Biochemist: The target is a bacterial gamma-glutamylcyclotransferase: MEDNLAEQVTIFFYGLFMDPEALEAKGLRPSRSRQAYVERFALILGARATLRPGGEGRVYGTIMRLTHAEVDQLYSEPSVAAYRPEPVLARLTDGTAELALCFNLPVAPQGPIGNPEYAAALQAVARKIGLPDEYIAEISR

The starting binder is a nanobody, numbered sequentially along its chain: QLQLVESGGGLVQAGGSMRLSCAASRNIYEYVMGWHRQAPGKQRELVAKIIITITEYADSVKGRFTISRDNTKNTVYLQMNSLKVEDTAVYYCAAKLLLLPLEYWGQGTQVTVSS

The predicted pose of the binder on its target:
Amino acid sequence: MEDNLAEQVTIFFYGLFMDPEALEAKGLRPSRSRQAYVERFALILGARATLRPGGEGRVYGTIMRLTHAEVDQLYSEPSVAAYRPEPVLARLTDGTAELALCFNLPVAPQGPIGNPEYAAALQAVARKIGLPDEYIAEISR
Amino acid sequence: QLQLVESGGGLVQAGGSMRLSCAASRNIYEYVMGWHRQAPGKQRELVAKIIITITEYADSVKGRFTISRDNTKNTVYLQMNSLKVEDTAVYYCAAKLLLLPLEYWGQGTQVTVSS
Repeated sequence: MEDNLAEQVTIFFYGLFMDPEALEAKGLRPSRSRQAYVERFALILGARATLRPGGEGRVYGTIMRLTHAEVDQLYSEPSVAAYRPEPVLARLTDGTAELALCFNLPVAPQGPIGNPEYAAALQAVARKIGLPDEYIAEISR
Repeated sequence: QLQLVESGGGLVQAGGSMRLSCAASRNIYEYVMGWHRQAPGKQRELVAKIIITITEYADSVKGRFTISRDNTKNTVYLQMNSLKVEDTAVYYCAAKLLLLPLEYWGQGTQVTVSS
């Protein structure tokens, strides 16, 4: 944690930002994008996505490194400004784990039940970055 | 605010091809991008939309029209092949943000298909 900590943080992304292209389109330069998952969380899909602790669920996504300034810029966007950081342990396919920040909604999603276009977008991104087929099938359930 | 500017319209003979472009003033990754059209005396209808990599087309244009996007140029395209007179319309670019109820429209570009 010592040689890059002051300049970069590791973020676990589980929404559209789990695609590095989403961040690059915003002028950010994420590094070390790797598939990851968190244990004992559920993905909650309403008008927006968030994680909640619970059960024996597993949520897949990616971990990336960004500078603190880039993270602040990213979460200043109106569409995600309500998200707040929480620590998580992100697990990689090679058997290692890394501490990461994960951005979640402090209050449950509001408004209409479901956002079918967002769910479809999330499935498309999950498929694009190669998340497990079984997980992708569960996103819309 | 997101601004959308269409270009590429004009006159084309039936059976011909035309490519429309929609330039956005900001990145479009988190938007559902779409092309709509409105013929004289008709309601505006969806022609094609793209959500990340997922495309959807009106039945009347399937196999002839292709929507694509270039996020590095903030641009969406509509390639129109095998054009028919009934494709004559004003074509509008639209963007709908996935996570907020915000929707933006271009000014439209005229496409006229002559027989």

Structural biologist: Every structure and binding outcome we discuss is computed rather than measured.

Biochemist: Is Tyr29Phe, in the binder's CDR1 loop, deleterious to binding?

Structural biologist: Yes, it is predicted to be severely deleterious. Tyr29 hydrogen-bonds to the target's Asp19 and rests against Asp19, Glu21 and Ala22. With phenylalanine, the binder cannot be placed reliably on the target. Only the hydroxyl is removed, which suggests that its hydrogen bond is an important anchor.

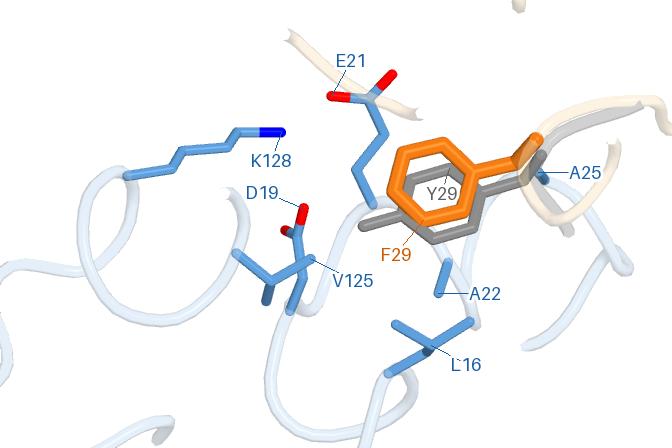
Tyr29Phe is laid onto the earlier pose near target Asp19, Glu21 and Ala22, with the old side chain gray, the new one orange and target residues blue. Each close-up shows one of several predicted models, with close polar atoms joined by dashes; the discussion ignores those that don't recur across predictions.

Biochemist: Asn27Gly with Tyr29Arg, both in CDR1: keep or toss?

Structural biologist: Toss; predicted binding worsens greatly. Binder Asn27 lies against target Ala25, close to the tyrosine's site, and this candidate has no dependable binding mode. Arginine could in principle pair with target Asp19, but it may be a poor replacement for a rigid ring, and glycine may loosen the loop. Their effects cannot be separated here.

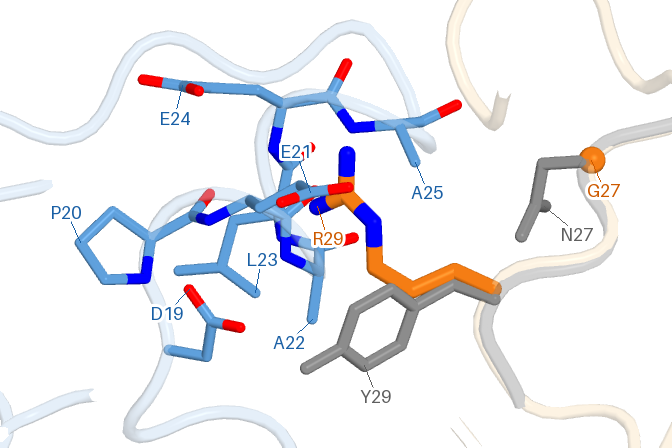
Asn27Gly and Tyr29Arg are laid onto the earlier pose beside target Asp19, Glu21, Ala22 and Ala25.

Biochemist: Is binding lower or higher after Asn27Asp together with Ile54Phe in CDR2?

Structural biologist: Neither; it is predicted to be essentially the same, so the starting design stays. Asp27 still touches target Ala25 and adds a salt bridge to Lys26, but sits near the negative Glu77. Binder Arg26 does the reverse, pairing with target Glu77 while approaching Lys26. Meanwhile, Phe54 gives up the isoleucine's contacts with target Ala120 and Ala124. The gains and losses may cancel.

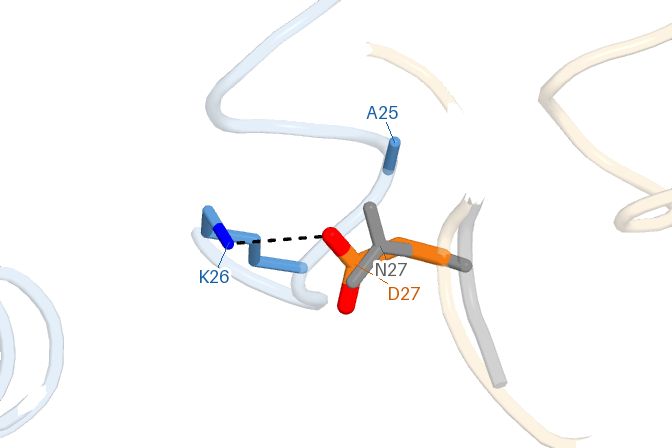
Asn27Asp is shown with target Ala25 and Lys26.

Biochemist: Are Val32Trp in CDR1 and Leu98Trp in CDR3 deleterious together?

Structural biologist: Yes, modelled binding falls sharply. Binder Val32 touches target Glu117, while Leu98 fits against target Glu117, Tyr118 and Ala121 and makes a backbone hydrogen bond to Asn115. With both tryptophans, no convincing complex emerges. There is probably too little room against this helix, though either ring could be responsible.

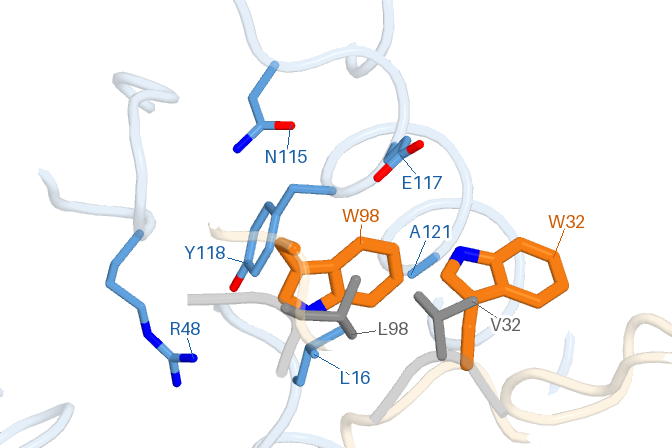
Val32Trp and Leu98Trp are shown with target Asn115, Glu117, Tyr118 and Ala121.

Biochemist: Asn27Thr: keep or toss, binding-wise?

Structural biologist: Either. Predicted binding is about the same, and the substitution is not carried forward. Threonine meets target Ala25 just as asparagine does, so this contact seems undemanding of a small polar side chain.

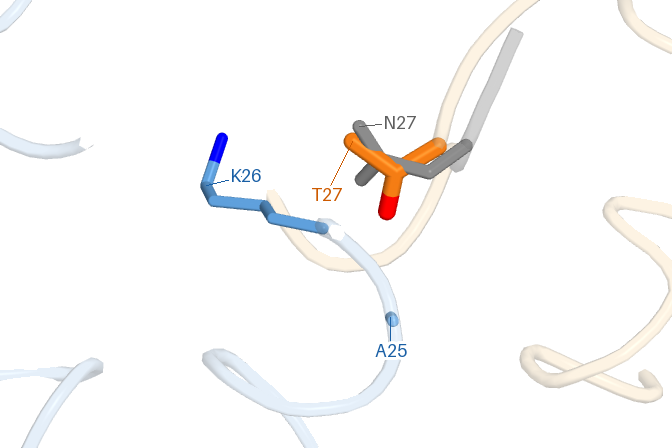
Asn27Thr is shown beside target Ala25 and Lys26.

Biochemist: Is binding lower or higher after Ile51Leu in CDR2 and Leu99Phe in CDR3?

Structural biologist: Higher, by prediction, and this becomes the best design so far. Leu51 keeps the contact with target Ala121 but drops Glu117. At binder position 99, leucine touches target Arg48, Ser79 and Tyr118, whereas phenylalanine touches Ala47, Arg48 and Ser79. A flat ring may suit the surface alongside an arginine.

Binder Glu30 also gains a salt bridge to target Arg48. In exchange, binder Val32 and Lys49 let go of target Glu117, and binder Leu100 leaves target Pro78. This candidate alone cannot tell us which substitution helps.

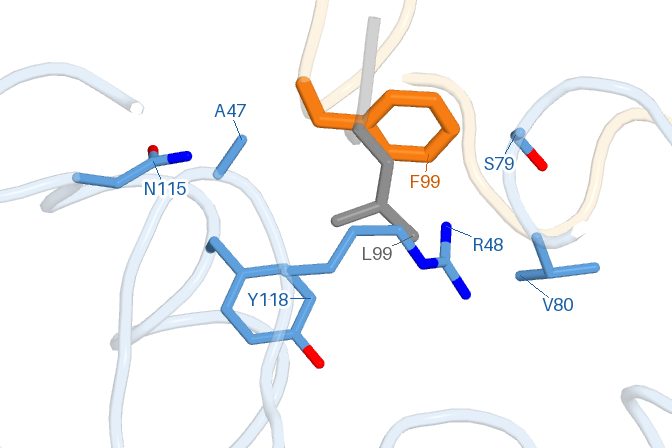
Leu99Phe is shown among target Ala47, Arg48, Ser79 and Tyr118.

Biochemist: Is the reversal Phe99Leu deleterious, with Leu51 left in place?

Structural biologist: Yes, expected binding is much weaker, so Phe99 stays. The ring's packing against target Ala47, Arg48 and Ser79 gives way to glancing contacts with Ala47, Asn115 and Tyr118. This isolates position 99: in this background the phenylalanine matters, probably because its broad face covers a surface that leucine fills poorly.

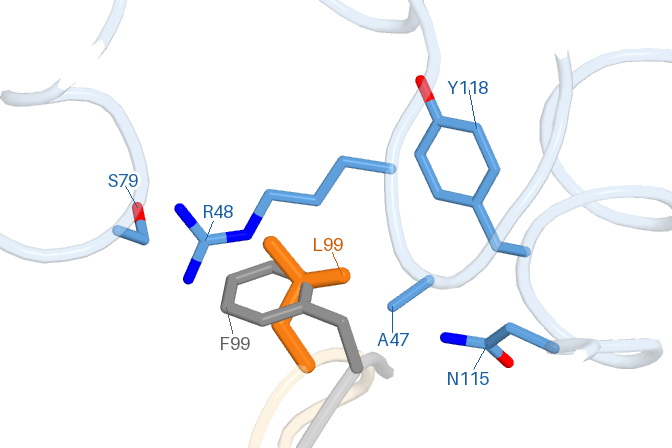
Phe99Leu is shown with target Ala47, Arg48, Ser79, Asn115 and Tyr118.

Biochemist: Leu98Met: keep or toss?

Structural biologist: Either; computed binding hardly moves, and Leu98 remains. In the best design so far, leucine contacts target Glu117 and Tyr118, while methionine contacts Glu117 and Ala121. A flexible hydrophobic residue of similar size apparently trades one patch of the helix for another.

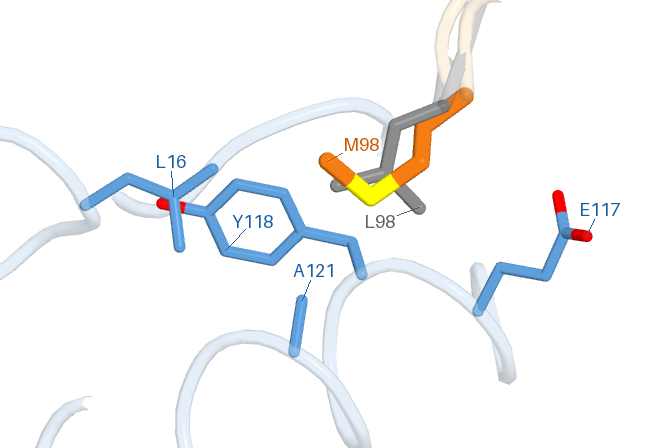
Leu98Met is shown with target Glu117, Tyr118 and Ala121.

Biochemist: Is binding lower or higher after Ile52Arg in CDR2?

Structural biologist: Far lower, the prediction says. Ile52 sits on a nonpolar patch of the target helix made of Ala121, Ala124 and Val125. With arginine, the binder's position becomes uncertain. A likely reason is that burying a long, charged side chain there strips away its water without supplying a partner.

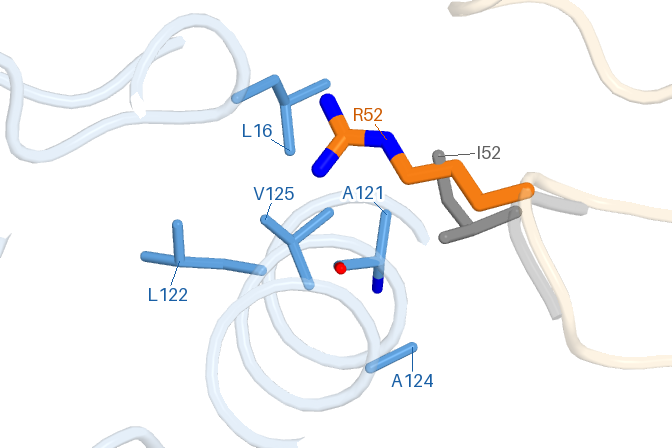
Ile52Arg is laid onto the earlier pose by target Ala121, Ala124 and Val125.

Biochemist: Is Tyr29Phe deleterious now that the binder carries Leu51 and Phe99?

Structural biologist: Yes, the predicted loss is again large, with no trustworthy placement of the binder. Phenylalanine cannot make the tyrosine's hydrogen bond to target Asp19, and the changes in the other loops do not appear to compensate.

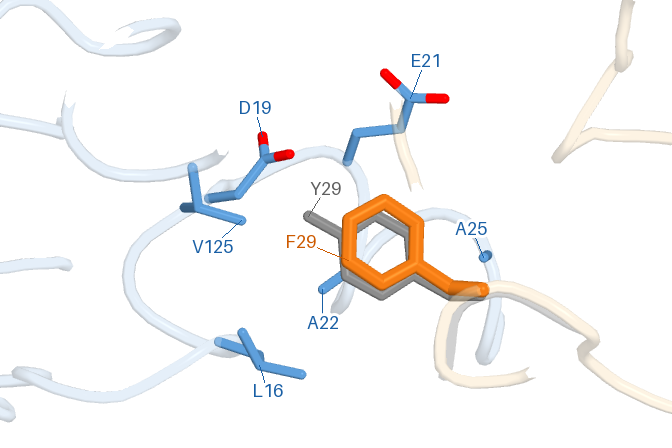
Tyr29Phe is laid onto the earlier pose near target Asp19, Glu21 and Ala22.

Biochemist: Ile52Tyr: keep or toss?

Structural biologist: Toss; modelled binding is much worse. The isoleucine's fit against target Ala121, Ala124 and Val125 is replaced by no well-defined arrangement. Tyrosine is uncharged, so charge cannot be the whole story at this position. Both it and arginine are larger and more polar than isoleucine, suggesting that the patch prefers something compact and aliphatic.

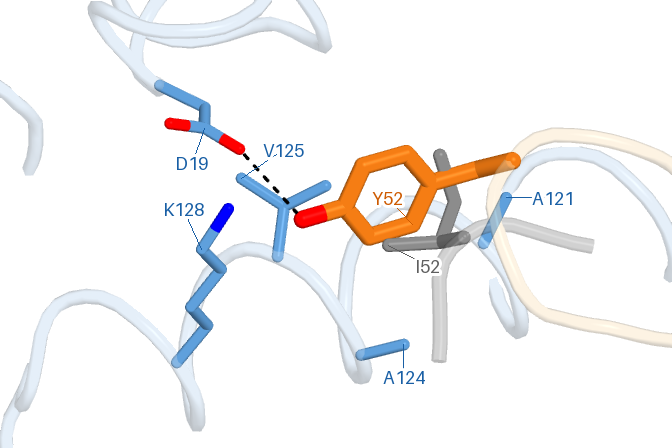
Ile52Tyr is shown with target Ala121, Ala124, Val125 and Lys128.

Biochemist: Is binding lower or higher after Thr53Asp in CDR2 plus Phe99Met?

Structural biologist: It is predicted to be much lower. Thr53 only grazes target Ala124 and Lys128, and aspartate merely brushes Ala124, forming no salt bridge with the lysine. Met99 touches target Arg48 and Tyr118 but lacks the ring's contacts with Ala47 and Ser79, and binder Glu30 loses its bridge to Arg48. Loss of the ring is a plausible cause, although the aspartate may contribute.

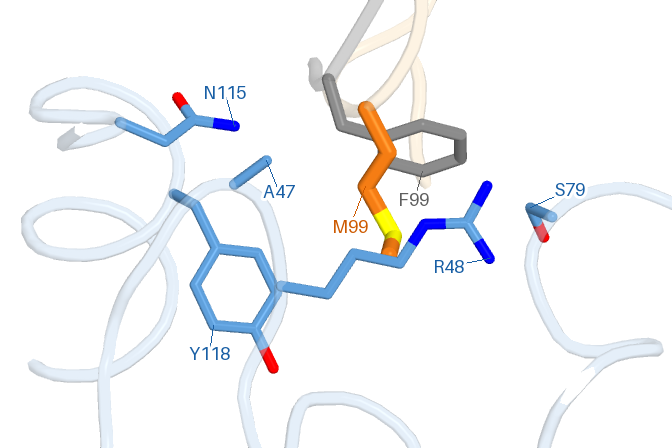
Phe99Met is shown with target Ala47, Arg48, Ser79 and Tyr118.

Biochemist: Is Leu97Ser, in CDR3, deleterious?

Structural biologist: No; it is predicted to be advantageous, and it joins the best design so far. Neither leucine nor serine makes a lasting contact with the target, and the only gain is elsewhere, where binder framework residue Asn71 settles against target Glu21. The contacts do not really explain the result. An effect on the loop's shape is one possibility.

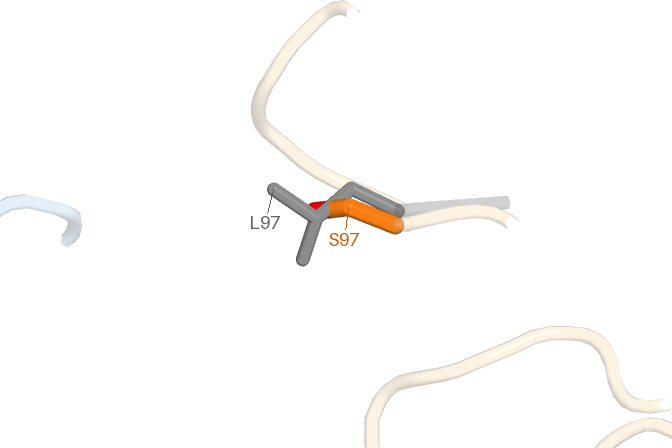
Leu97Ser is shown with no target residue near enough to be drawn.

Biochemist: Ile54Val with Phe99Leu: keep or toss?

Structural biologist: Toss; expected binding worsens. Ile54 rests on target Ala120 and Ala124, but the shorter valine scarcely reaches Ala124. Phe99 now contacts target Ala47, Arg48, Ser79 and Tyr118, of which leucine retains Arg48 and Tyr118. Binder Leu51, Thr53 and Leu98 pick up contacts along the target helix, apparently without making up the difference. Both substitutions remove packing surface, so either may cost something.

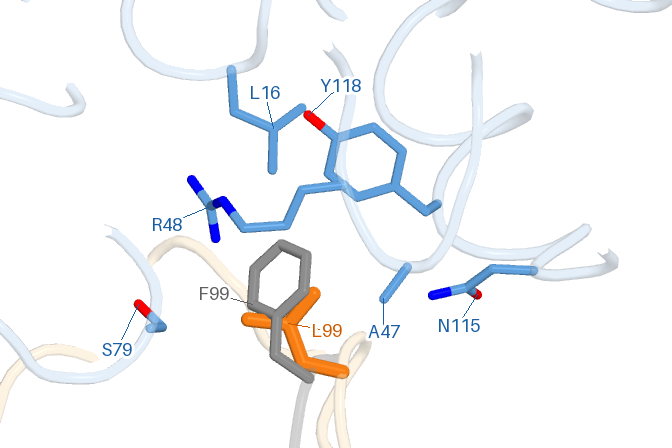
Phe99Leu is shown among target Ala47, Arg48, Ser79 and Tyr118.

Biochemist: Is binding lower or higher after Lys96Arg and Leu100Asp, both in CDR3?

Structural biologist: Higher in the prediction, and both are carried forward. Arg96 preserves the lysine's salt bridge to target Glu117, while neither residue at binder position 100 holds a steady contact. Binder Leu98 regains target Tyr118, binder Glu30 is no longer near the like-charged target Glu77, and binder Phe99 loses target Ser79. Arginine may offer better bridging geometry, and aspartate may suit an exposed site, but neither can be credited alone.

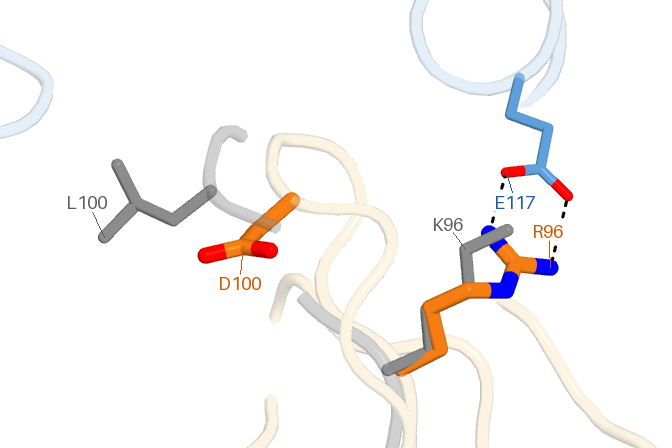
Lys96Arg and Leu100Asp are shown with target Glu117.

Biochemist: Is Asn27His with Phe99Arg deleterious?

Structural biologist: Yes, computed binding drops steeply. His27 keeps target Ala25 and adds Lys26. Arg99 touches target Ser79, but abandons the ring's packing on Ala47, Arg48 and Tyr118 and puts a positive charge beside Arg48. Binder Glu30 loses its bridge to that arginine, and binder Leu98 loses Tyr118. Repulsion and the missing ring are likely causes, though histidine is not tested alone.

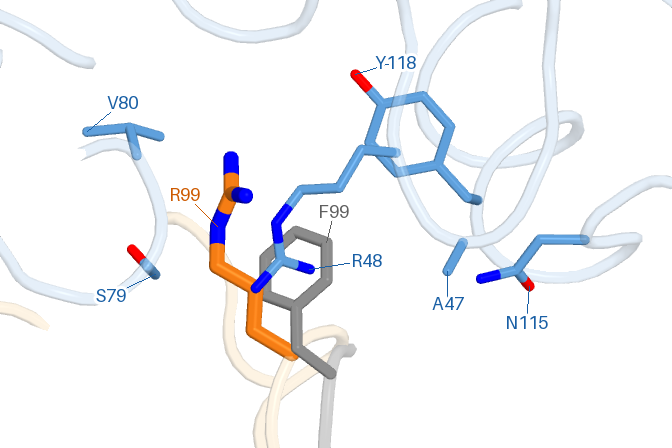
Phe99Arg is shown with target Ala47, Arg48, Ser79 and Tyr118.

Biochemist: Which design is best overall?

Structural biologist: The one carrying Ile51Leu, Lys96Arg, Leu97Ser, Leu99Phe and Leu100Asp. It is predicted to bind far better than the starting design, with a confidently modelled interface.

Its sequence is: QLQLVESGGGLVQAGGSMRLSCAASRNIYEYVMGWHRQAPGKQRELVAKILITITEYADSVKGRFTISRDNTKNTVYLQMNSLKVEDTAVYYCAARSLFDPLEYWGQGTQVTVSS

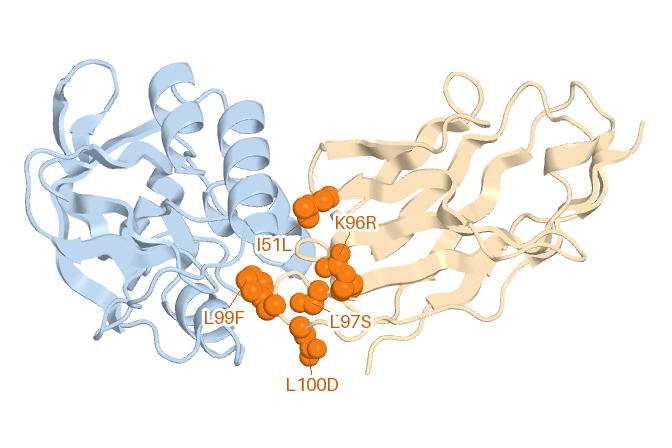
The whole final complex is shown with the target pale blue, the binder pale orange and the side chains that differ from the start as orange spheres.

Biochemist: So what does this target want from a binder?

Structural biologist: The predictions favor three anchors on the binder. Tyr29 offers a ring and a hydroxyl to the target's Asp19 region. Ile52 lays a compact hydrophobic side chain on target Ala121, Ala124 and Val125. Phe99 presents an aromatic face to target Ala47, Arg48 and Tyr118.

Around them, the favored design has medium-sized hydrophobic residues at binder positions 51, 54 and 98 along the target helix. A positive residue at binder position 96 pairs with target Glu117, and binder Glu30 pairs with target Arg48. Binder positions 97 and 100 need not be hydrophobic: serine helps at the first, and aspartate is favored at the second in company with Arg96. Position 27 tolerates small polar alternatives.

The predictions argue against removing the hydroxyl of binder Tyr29, putting large or charged residues at 52, and introducing tryptophans at 32 and 98 together. They also disfavor every candidate that gives up the ring at 99, whether for leucine, methionine or a positive charge beside the target's Arg48.